User: Which surface of the target does this minibinder cover? The target is an AbiEi family antitoxin domain-containing protein from a Nocardia type IV toxin-antitoxin system.

Target sequence: MGGFVHTNRLPGSVDAAASAVKRAHQRGELVRIRRGLYYKGVRTRYGTTRPPAEAVAAEVLGDGAGPTGYSAARVFGLTTQVPATPTMVVAGPVPTSVPGVKVSKRNNSLRAMLAWPEIAALELLRGDWETTVDDGWTALSEALRSAIDEGKLRWDKLTAAAKREHSPALRANLRRLSEDLEASGMLA

Starting binder sequence: SRLERLLRPLLAKMPPGQRDSLLRILRASKDVDEFLEKADDVVNDMAQAFYEEFIPIIDRYEAEQQ

In silico complex, binder last:
Amino acid sequence: MGGFVHTNRLPGSVDAAASAVKRAHQRGELVRIRRGLYYKGVRTRYGTTRPPAEAVAAEVLGDGAGPTGYSAARVFGLTTQVPATPTMVVAGPVPTSVPGVKVSKRNNSLRAMLAWPEIAALELLRGDWETTVDDGWTALSEALRSAIDEGKLRWDKLTAAAKREHSPALRANLRRLSEDLEASGMLA
Amino acid sequence: SRLERLLRPLLAKMPPGQRDSLLRILRASKDVDEFLEKADDVVNDMAQAFYEEFIPIIDRYEAEQQ
């Protein structure tokens, strides 16, 4: 039962909000993630619980951010690897202070219209699947088809964004996936 | 090369380090696919405005190879 608290989104004056958060943190009600960002974790006899690094990343990285590498494969259950440092990508400037994750830039602004699993799919299709998906292309293709069927991946948005990527591997793998989807009866 | 000629106006606008890196990779690559694979970090690091010009140039070149 936790939630993020952004100091600048609290009601009242800036000073009043900052003081309230500081005192709640001092009382152990909030765990400080970074300047201006706290987390209301569960209080235990060992302290207040902290959020996983992926949750912090999802909260702070903004539109167009998503996982890459093994972190992307994990979104679809395609690996048992749990990386010690999750890896993320952003469509804009790389921030300087997202603890517990490694952040890289992808220059495609159309990613801002995509959801977290859609970014993961693009990253796998860029070629990350070759090293991160233990059971290979067939497993990836089936997982992405299932995600499309469940409404987690919007094919029209995914393909539109991919047209603005400079990656020949992504373009080739999207064609390959399109052929698989046509063969299964999902695309016309 | 033909791709180098198409890219020249864009490369002239770019910071010298990024321009020189892209030129080095381009001249060492056998085709556009190798270029794009090897240039991935530089292309992702360039300013968004340069990237918006870069992609149509690549698209035009690849279409001409058909």
């Amino acid at each position: 039962m936790g939630g993020f608290v952004h100091t600048n989104r609290l009601p009242g004056s800036v000073d009043a909000a900052a003081s309230a958060v500081k005192r709640a943190h001092q009382r152990g009600e909030l765990v400080r993630i970074r300047r201006g960002l706290y987390y209301k974790g569960v209080r235990t006899r060992y302290g207040t619980t902290r959020p996983p690094a992926e949750a912090v990343a999802a909260e702070v990285l903004g539109d167009g951010a998503g996982p890459t590498g093994y972190s992307a494969a994990r979104v679809f259950g395609l690996t048992t690897q749990v990386p010690a440092t999750p890896t993320m990508v952003v469509a804009g400037p790389v921030p300087t202070s997202v603890p517990g994750v490694k952040v890289s830039k992808r220059n495609n602004s159309l990613r801002a219209m995509l959801a977290w699993p859609e970014i993961a799919a693009l990253e796998l299709l860029r070629g990350d699947w070759e090293t991160t998906v233990d059971d290979g292309w067939t497993a990836l293709s089936e997982a992405l088809r299932s995600a499309i069927d469940e409404g987690k991946l919007r094919w029209d948005k995914l393909t539109a964004a991919a047209k603005r990527e400079h990656s020949p591997a992504l373009r080739a793998n999207l064609r390959r996936l399109s052929e698989d989807l046509e063969a299964s009866g999902m695309l016309a | 090369s033909r791709l180098e000629r198409l890219l020249r106006p864009l490369l002239a606008k770019m910071p010298p380090g990024q321009r020189d890196s892209l030129l080095r990779i381009l001249r060492a690559s056998k085709d556009v696919d190798e270029f794009l694979e090897k240039a991935d970090d530089v292309v992702n690091d360039m300013a968004q405005a340069f990237y918006e010009e870069f992609i149509p140039i690549i698209d035009r070149y690849e279409a001409e190879q058909q």

Reply: It covers a largely basic patch, running from the target's strand residues Lys105 and Arg106 through Ser109, and taking in Arg126 and the stretch from Arg164 to Arg171. The binder faces it with helices 3 and 4 and the loop between them. All structures and binding outcomes here are computed estimates, and none has been measured.

User: Taking the start as the current lead, how does Y51V rank against it?

Reply: The lead is predicted to bind far more strongly. The binder's Tyr51, in helix 4, rests against the target's Asn107 and His166 and hydrogen-bonds to His166 and the Arg164 backbone. Valine has neither the reach nor the hydroxyl, which may explain why no reliable complex emerges.

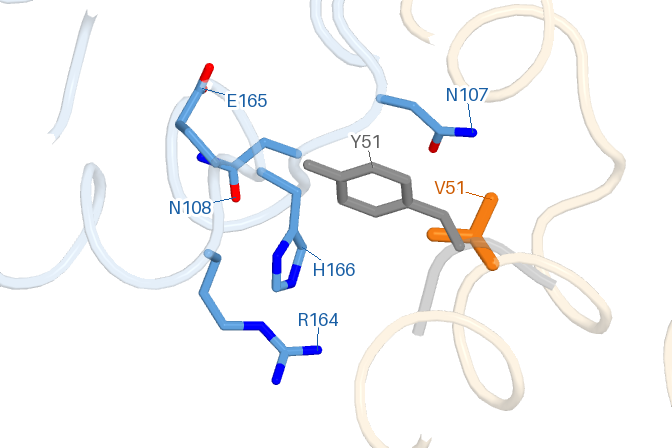
Y51V near the target's Asn107, Arg164 and His166, with the old side chain gray, the new one orange and target residues blue. Each close-up shows one of several predicted models, with close polar atoms joined by dashes; a bond that most other predictions lack is treated as absent in the text.

User: Would binding suffer with Y51L and I55Y together?

Reply: Yes, predicted binding suffers badly. Leucine gives up Tyr51's ring and hydroxyl, while a bulky tyrosine replaces Ile55, which lies against the target's Arg164 and His166. The binder's placement becomes uncertain, and either edit could be responsible.

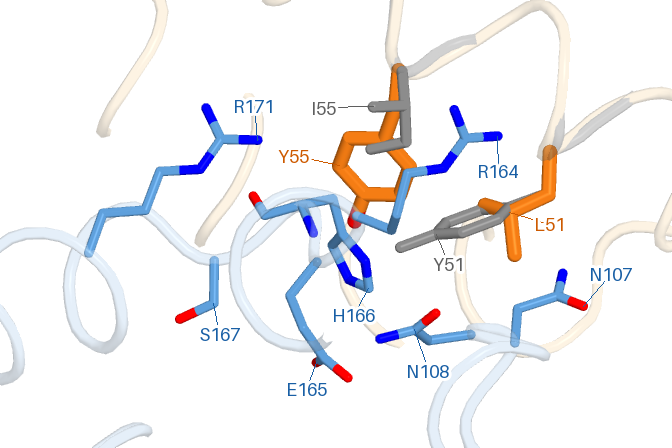
Y51L and I55Y, overlaid on the earlier pose, near the target's Asn107, Arg164 and His166.

User: Is the binder improved by N44D with E52Q?

Reply: It appears not; modelled binding is much worse. In helix 3, the binder's Asn44 touches the target's Arg106 and hydrogen-bonds to the Asn107 backbone. In helix 4, Glu52 hydrogen-bonds to Ser109 and forms a salt bridge with Arg164. Aspartate lacks asparagine's hydrogen-bond donor and glutamine lacks glutamate's charge, but with no dependable pose their effects cannot be separated.

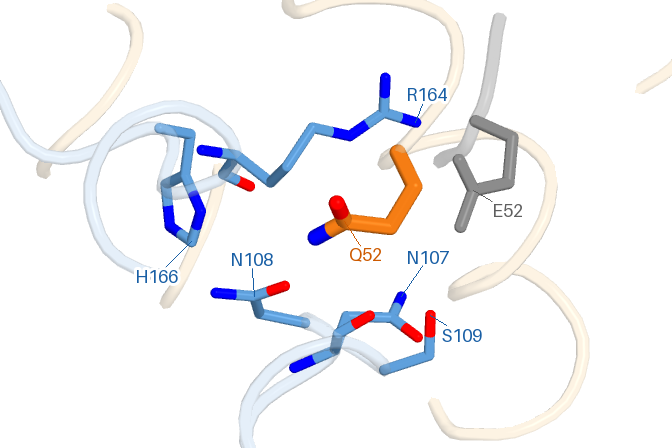
E52Q, overlaid on the earlier pose, near the target's Ser109 and Arg164.

User: Does the design with D33S and N44H represent an improvement?

Reply: No, it is a large predicted regression, with no trustworthy binding position. Serine shortens the binder's Asp33, which leans on the target's Pro168, and histidine puts a ring where Asn44 meets Arg106 and Asn107. Either change could disturb the seating of helix 3.

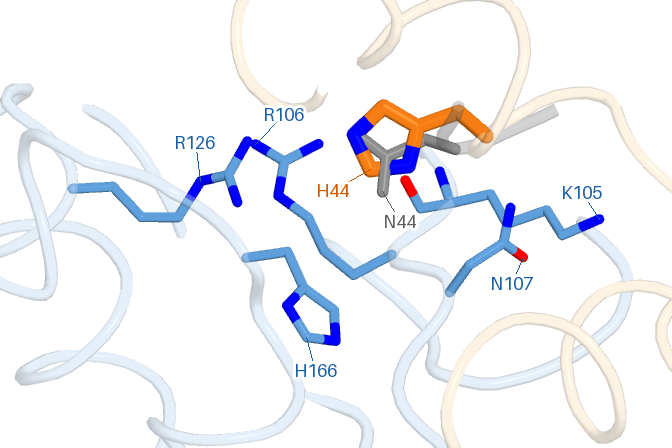
N44H near the target's Arg106, Asn107 and Arg126.

User: Would M46F bind any differently from the current lead?

Reply: Yes, far more weakly in the prediction, which finds no convincing pose. The binder's loop residue Met46 makes a backbone hydrogen bond with the target's Asn107. Phenylalanine could make that too, so the contacts do not explain the drop.

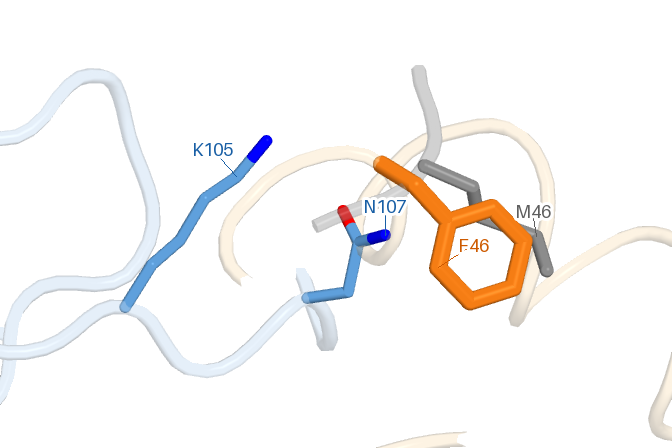
M46F, overlaid on the earlier pose, near the target's Lys105 and Asn107.

User: Which binds more strongly, the current lead or the design with D40Y and V43Q?

Reply: The lead, by a wide computed margin. In helix 3, the binder's Asp40 pairs with the target's Arg126 and hydrogen-bonds to His166, while Val43 nestles against His166 and has a backbone hydrogen bond with Asn107. The edits remove both a charge and a compact nonpolar group, and the complex is no longer reliably modelled.

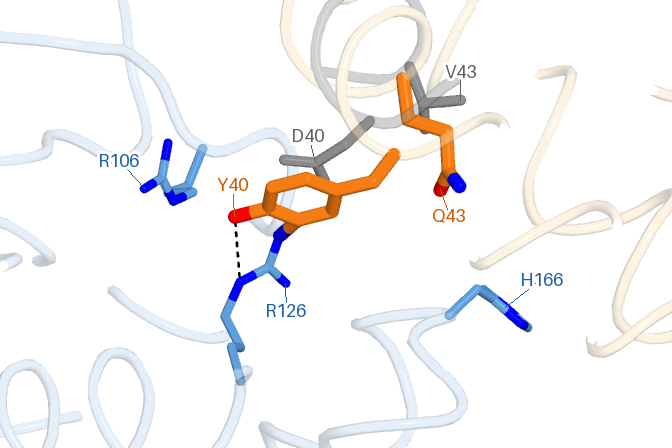
D40Y and V43Q near the target's Arg126 and His166.

User: If only D40S were made, would binding suffer?

Reply: Yes, it is expected to suffer severely, and the pose is uncertain. Serine can hydrogen-bond but cannot replace Asp40's salt bridge with the target's Arg126. Since both small and large neutral replacements accompany a collapse, the carboxylate probably matters.

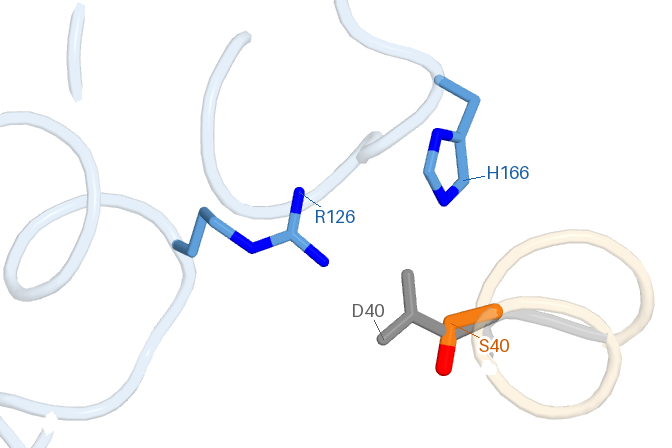
D40S, overlaid on the earlier pose, near the target's Arg126 and His166.

User: Does D45Q improve the binder?

Reply: It appears so, with a large predicted gain, and this design becomes the current lead. The binder's residue 45, at the end of helix 3, only grazes the target's Lys105 before and after, and Glu52 actually loses its hydrogen bond to Ser109. These contacts do not account for the gain.

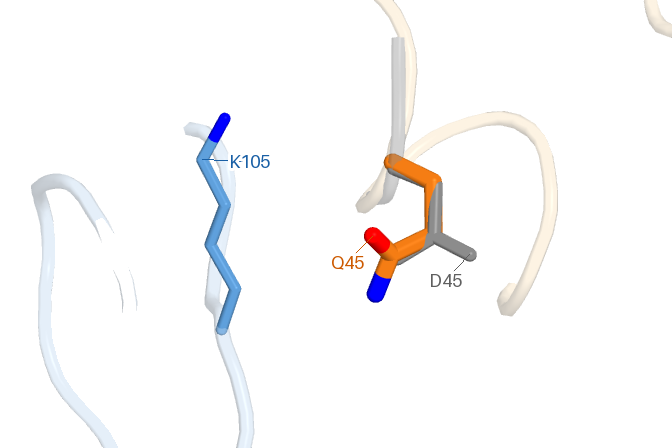
D45Q near the target's Lys105.

User: Is adding N44E an improvement?

Reply: Yes, a clear predicted improvement, so the current lead now carries D45Q and N44E. The binder's Glu44 keeps asparagine's contacts with the target's Arg106 and Asn107, and adds a salt bridge with Arg126, contact with His166 and a backbone hydrogen bond with Asn107. Met46 also gains a backbone hydrogen bond with Lys105.

These gains seem to outweigh the like charge of the target's nearby Glu165. Glutamate's extra reach may matter, although the shorter aspartate appears only alongside another edit.

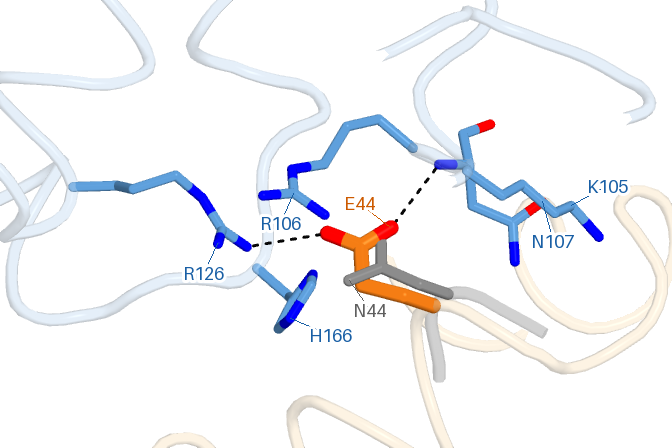
N44E near the target's Arg106, Asn107, Arg126 and His166.

User: Would V43I with P56D make any difference to binding?

Reply: Yes, modelled binding is stronger, and both edits join the current lead. The binder's Ile43 keeps valine's contacts with the target's Asn107 and His166. In helix 4, Pro56 hardly reaches Arg164, whereas Asp56 forms a salt bridge with it. The binder's Asp59 now pairs with that arginine too, and Glu52 gains a backbone hydrogen bond with it.

An acidic cluster suits this arginine, and removing proline may steady the helix, but neither edit can be credited alone.

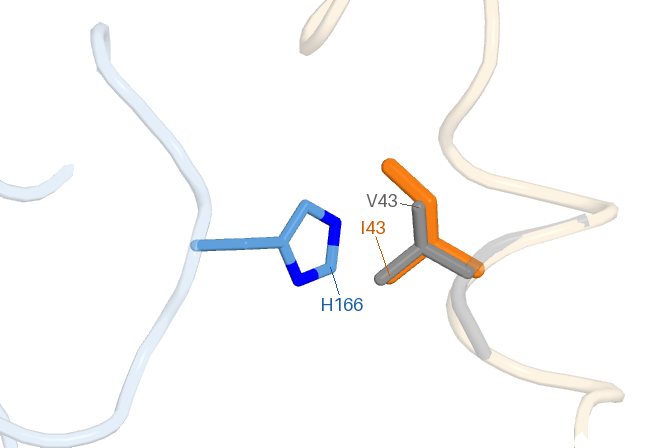
V43I near the target's His166.

User: How does the design with E52R and I55R rank against the current lead?

Reply: The lead is predicted to be much stronger. The binder's Arg52 only brushes the target's Arg164, losing glutamate's salt bridge and backbone hydrogen bond. Arg55 still lies against Arg164, but loses His166 and brings positive charge close to Arg171. Tyr51 also loses contact with Asn108. Repulsion from this basic surface is a plausible cause.

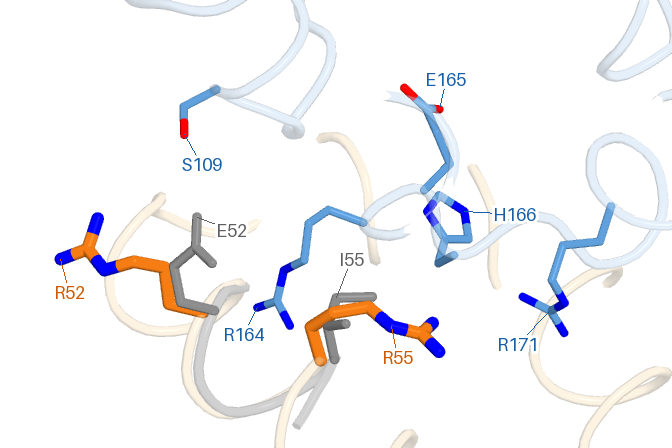
E52R and I55R near the target's Arg164, His166 and Arg171.

User: Would E44Q hurt binding?

Reply: Yes, the computed loss is large. The binder's Gln44 retains the target's Arg106 and Asn107 and avoids the like charge at Glu165, but gives up the Arg126 salt bridge and the His166 contact. Ile58 and Asp59 pick up contacts with His166, while Ile43 loses its packing there and Asp40 and Tyr51 lose hydrogen bonds to it. Glutamine is about glutamate's size, so charge is probably the important difference.

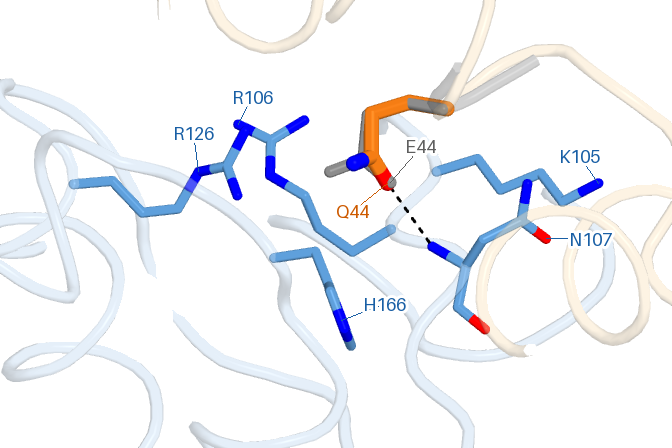
E44Q near the target's Arg106, Arg126 and His166.

User: Is the binder improved by E52L?

Reply: It appears not; predicted binding worsens sharply, leaving no credible pose. Leucine cannot reproduce Glu52's salt bridge with the target's Arg164. Together with the glutamine and arginine designs, this suggests that the position needs an acid, even with Asp56 and Asp59 nearby.

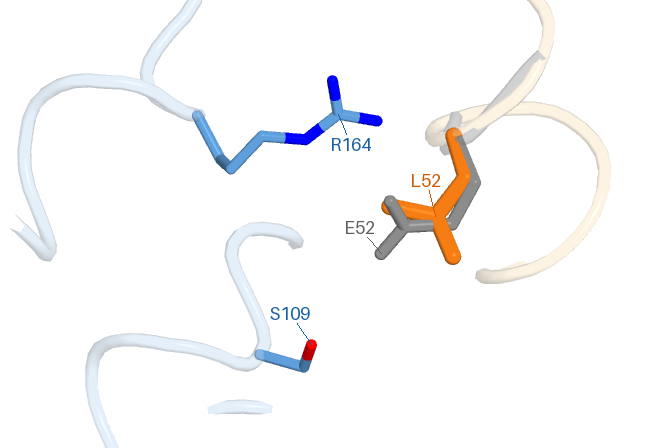
E52L, overlaid on the earlier pose, near the target's Ser109 and Arg164.

User: Does I55Y alone represent an improvement?

Reply: No, it is a major modelled regression with no settled placement. The binder's Ile55 fits against the target's Arg164 and His166, where tyrosine, like arginine, may be too large or polar. This edit could also explain the earlier result with Y51L, leaving leucine's own effect unknown.

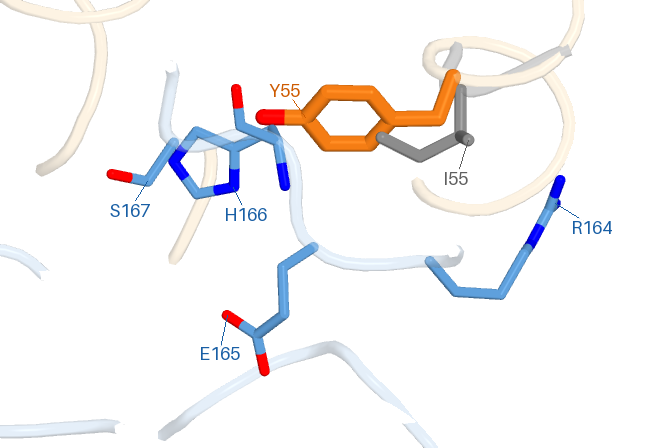
I55Y, overlaid on the earlier pose, near the target's Arg164 and His166.

User: Would I43T with Q48M bind differently from the current lead?

Reply: Yes, it is expected to bind far more weakly, and its pose is unreliable. Threonine puts a hydroxyl where the binder's Ile43 meets the target's His166. Methionine removes the amide of Gln48, a helix 4 residue that hydrogen-bonds to Ser109 in the lead. This pairing cannot show which matters more.

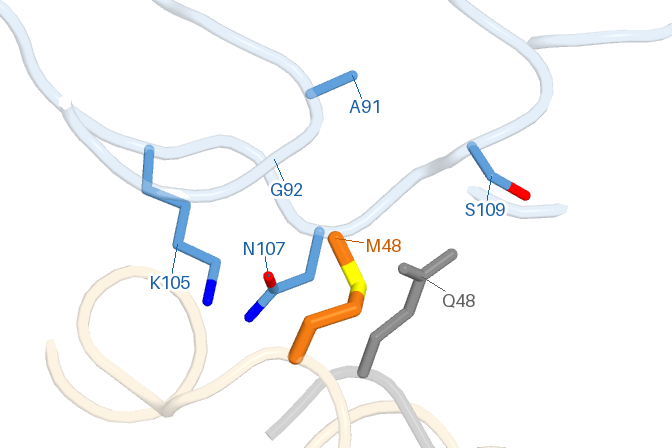
Q48M near the target's Asn107 and Ser109.

User: Which is stronger, I43T alone or the current lead?

Reply: The lead is far stronger in the prediction, so I43T suffices for the drop and Q48M remains unresolved. The binder again lacks a dependable pose. Threonine resembles valine in shape, yet valine and isoleucine both sit against the target's His166, suggesting that nonpolar character matters here.

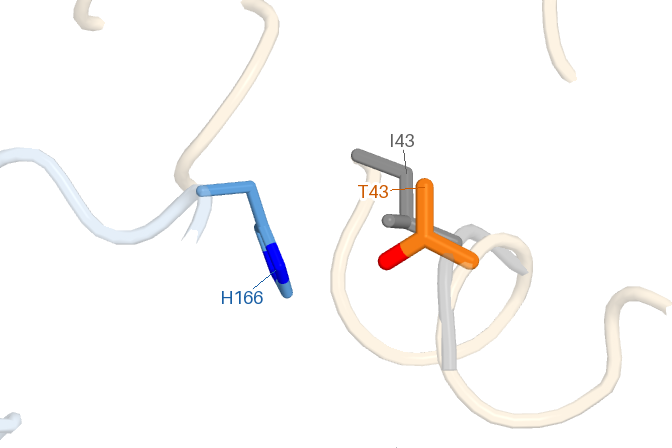
I43T, overlaid on the earlier pose, near the target's His166.

User: Which design is best overall, and what does this target want from a binder?

Reply: The best carries V43I, N44E, D45Q and P56D. Its interface is confidently modelled, and it is predicted to bind far better than the start.

Final binder sequence: SRLERLLRPLLAKMPPGQRDSLLRILRASKDVDEFLEKADDVIEQMAQAFYEEFIDIIDRYEAEQQ

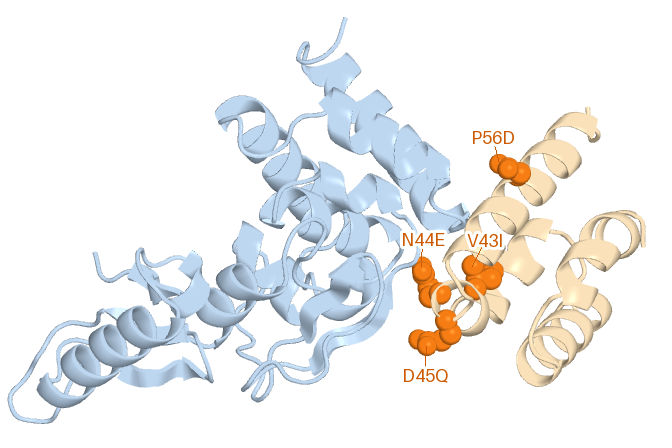
The final complex, with the target pale blue, the binder pale orange and side chains that differ from the start as orange spheres.

The predictions favor acidic side chains facing the target's arginines: the binder's Asp40 and Glu44 at Arg126, and Glu52 at Arg164, supported by Asp56 and Asp59. Glu62 pairs with Arg171, though no edit probes it. Around the target's His166, they favor valine or isoleucine at binder position 43, isoleucine at 55 and tyrosine at 51. They also prefer methionine to phenylalanine at 46 and glutamine to aspartate at 45, for reasons the contacts leave open.

They argue against neutralizing positions 40, 44 or 52, adding positive charge opposite Arg164 and Arg171, making 43 polar, shrinking 51 to valine or crowding 55.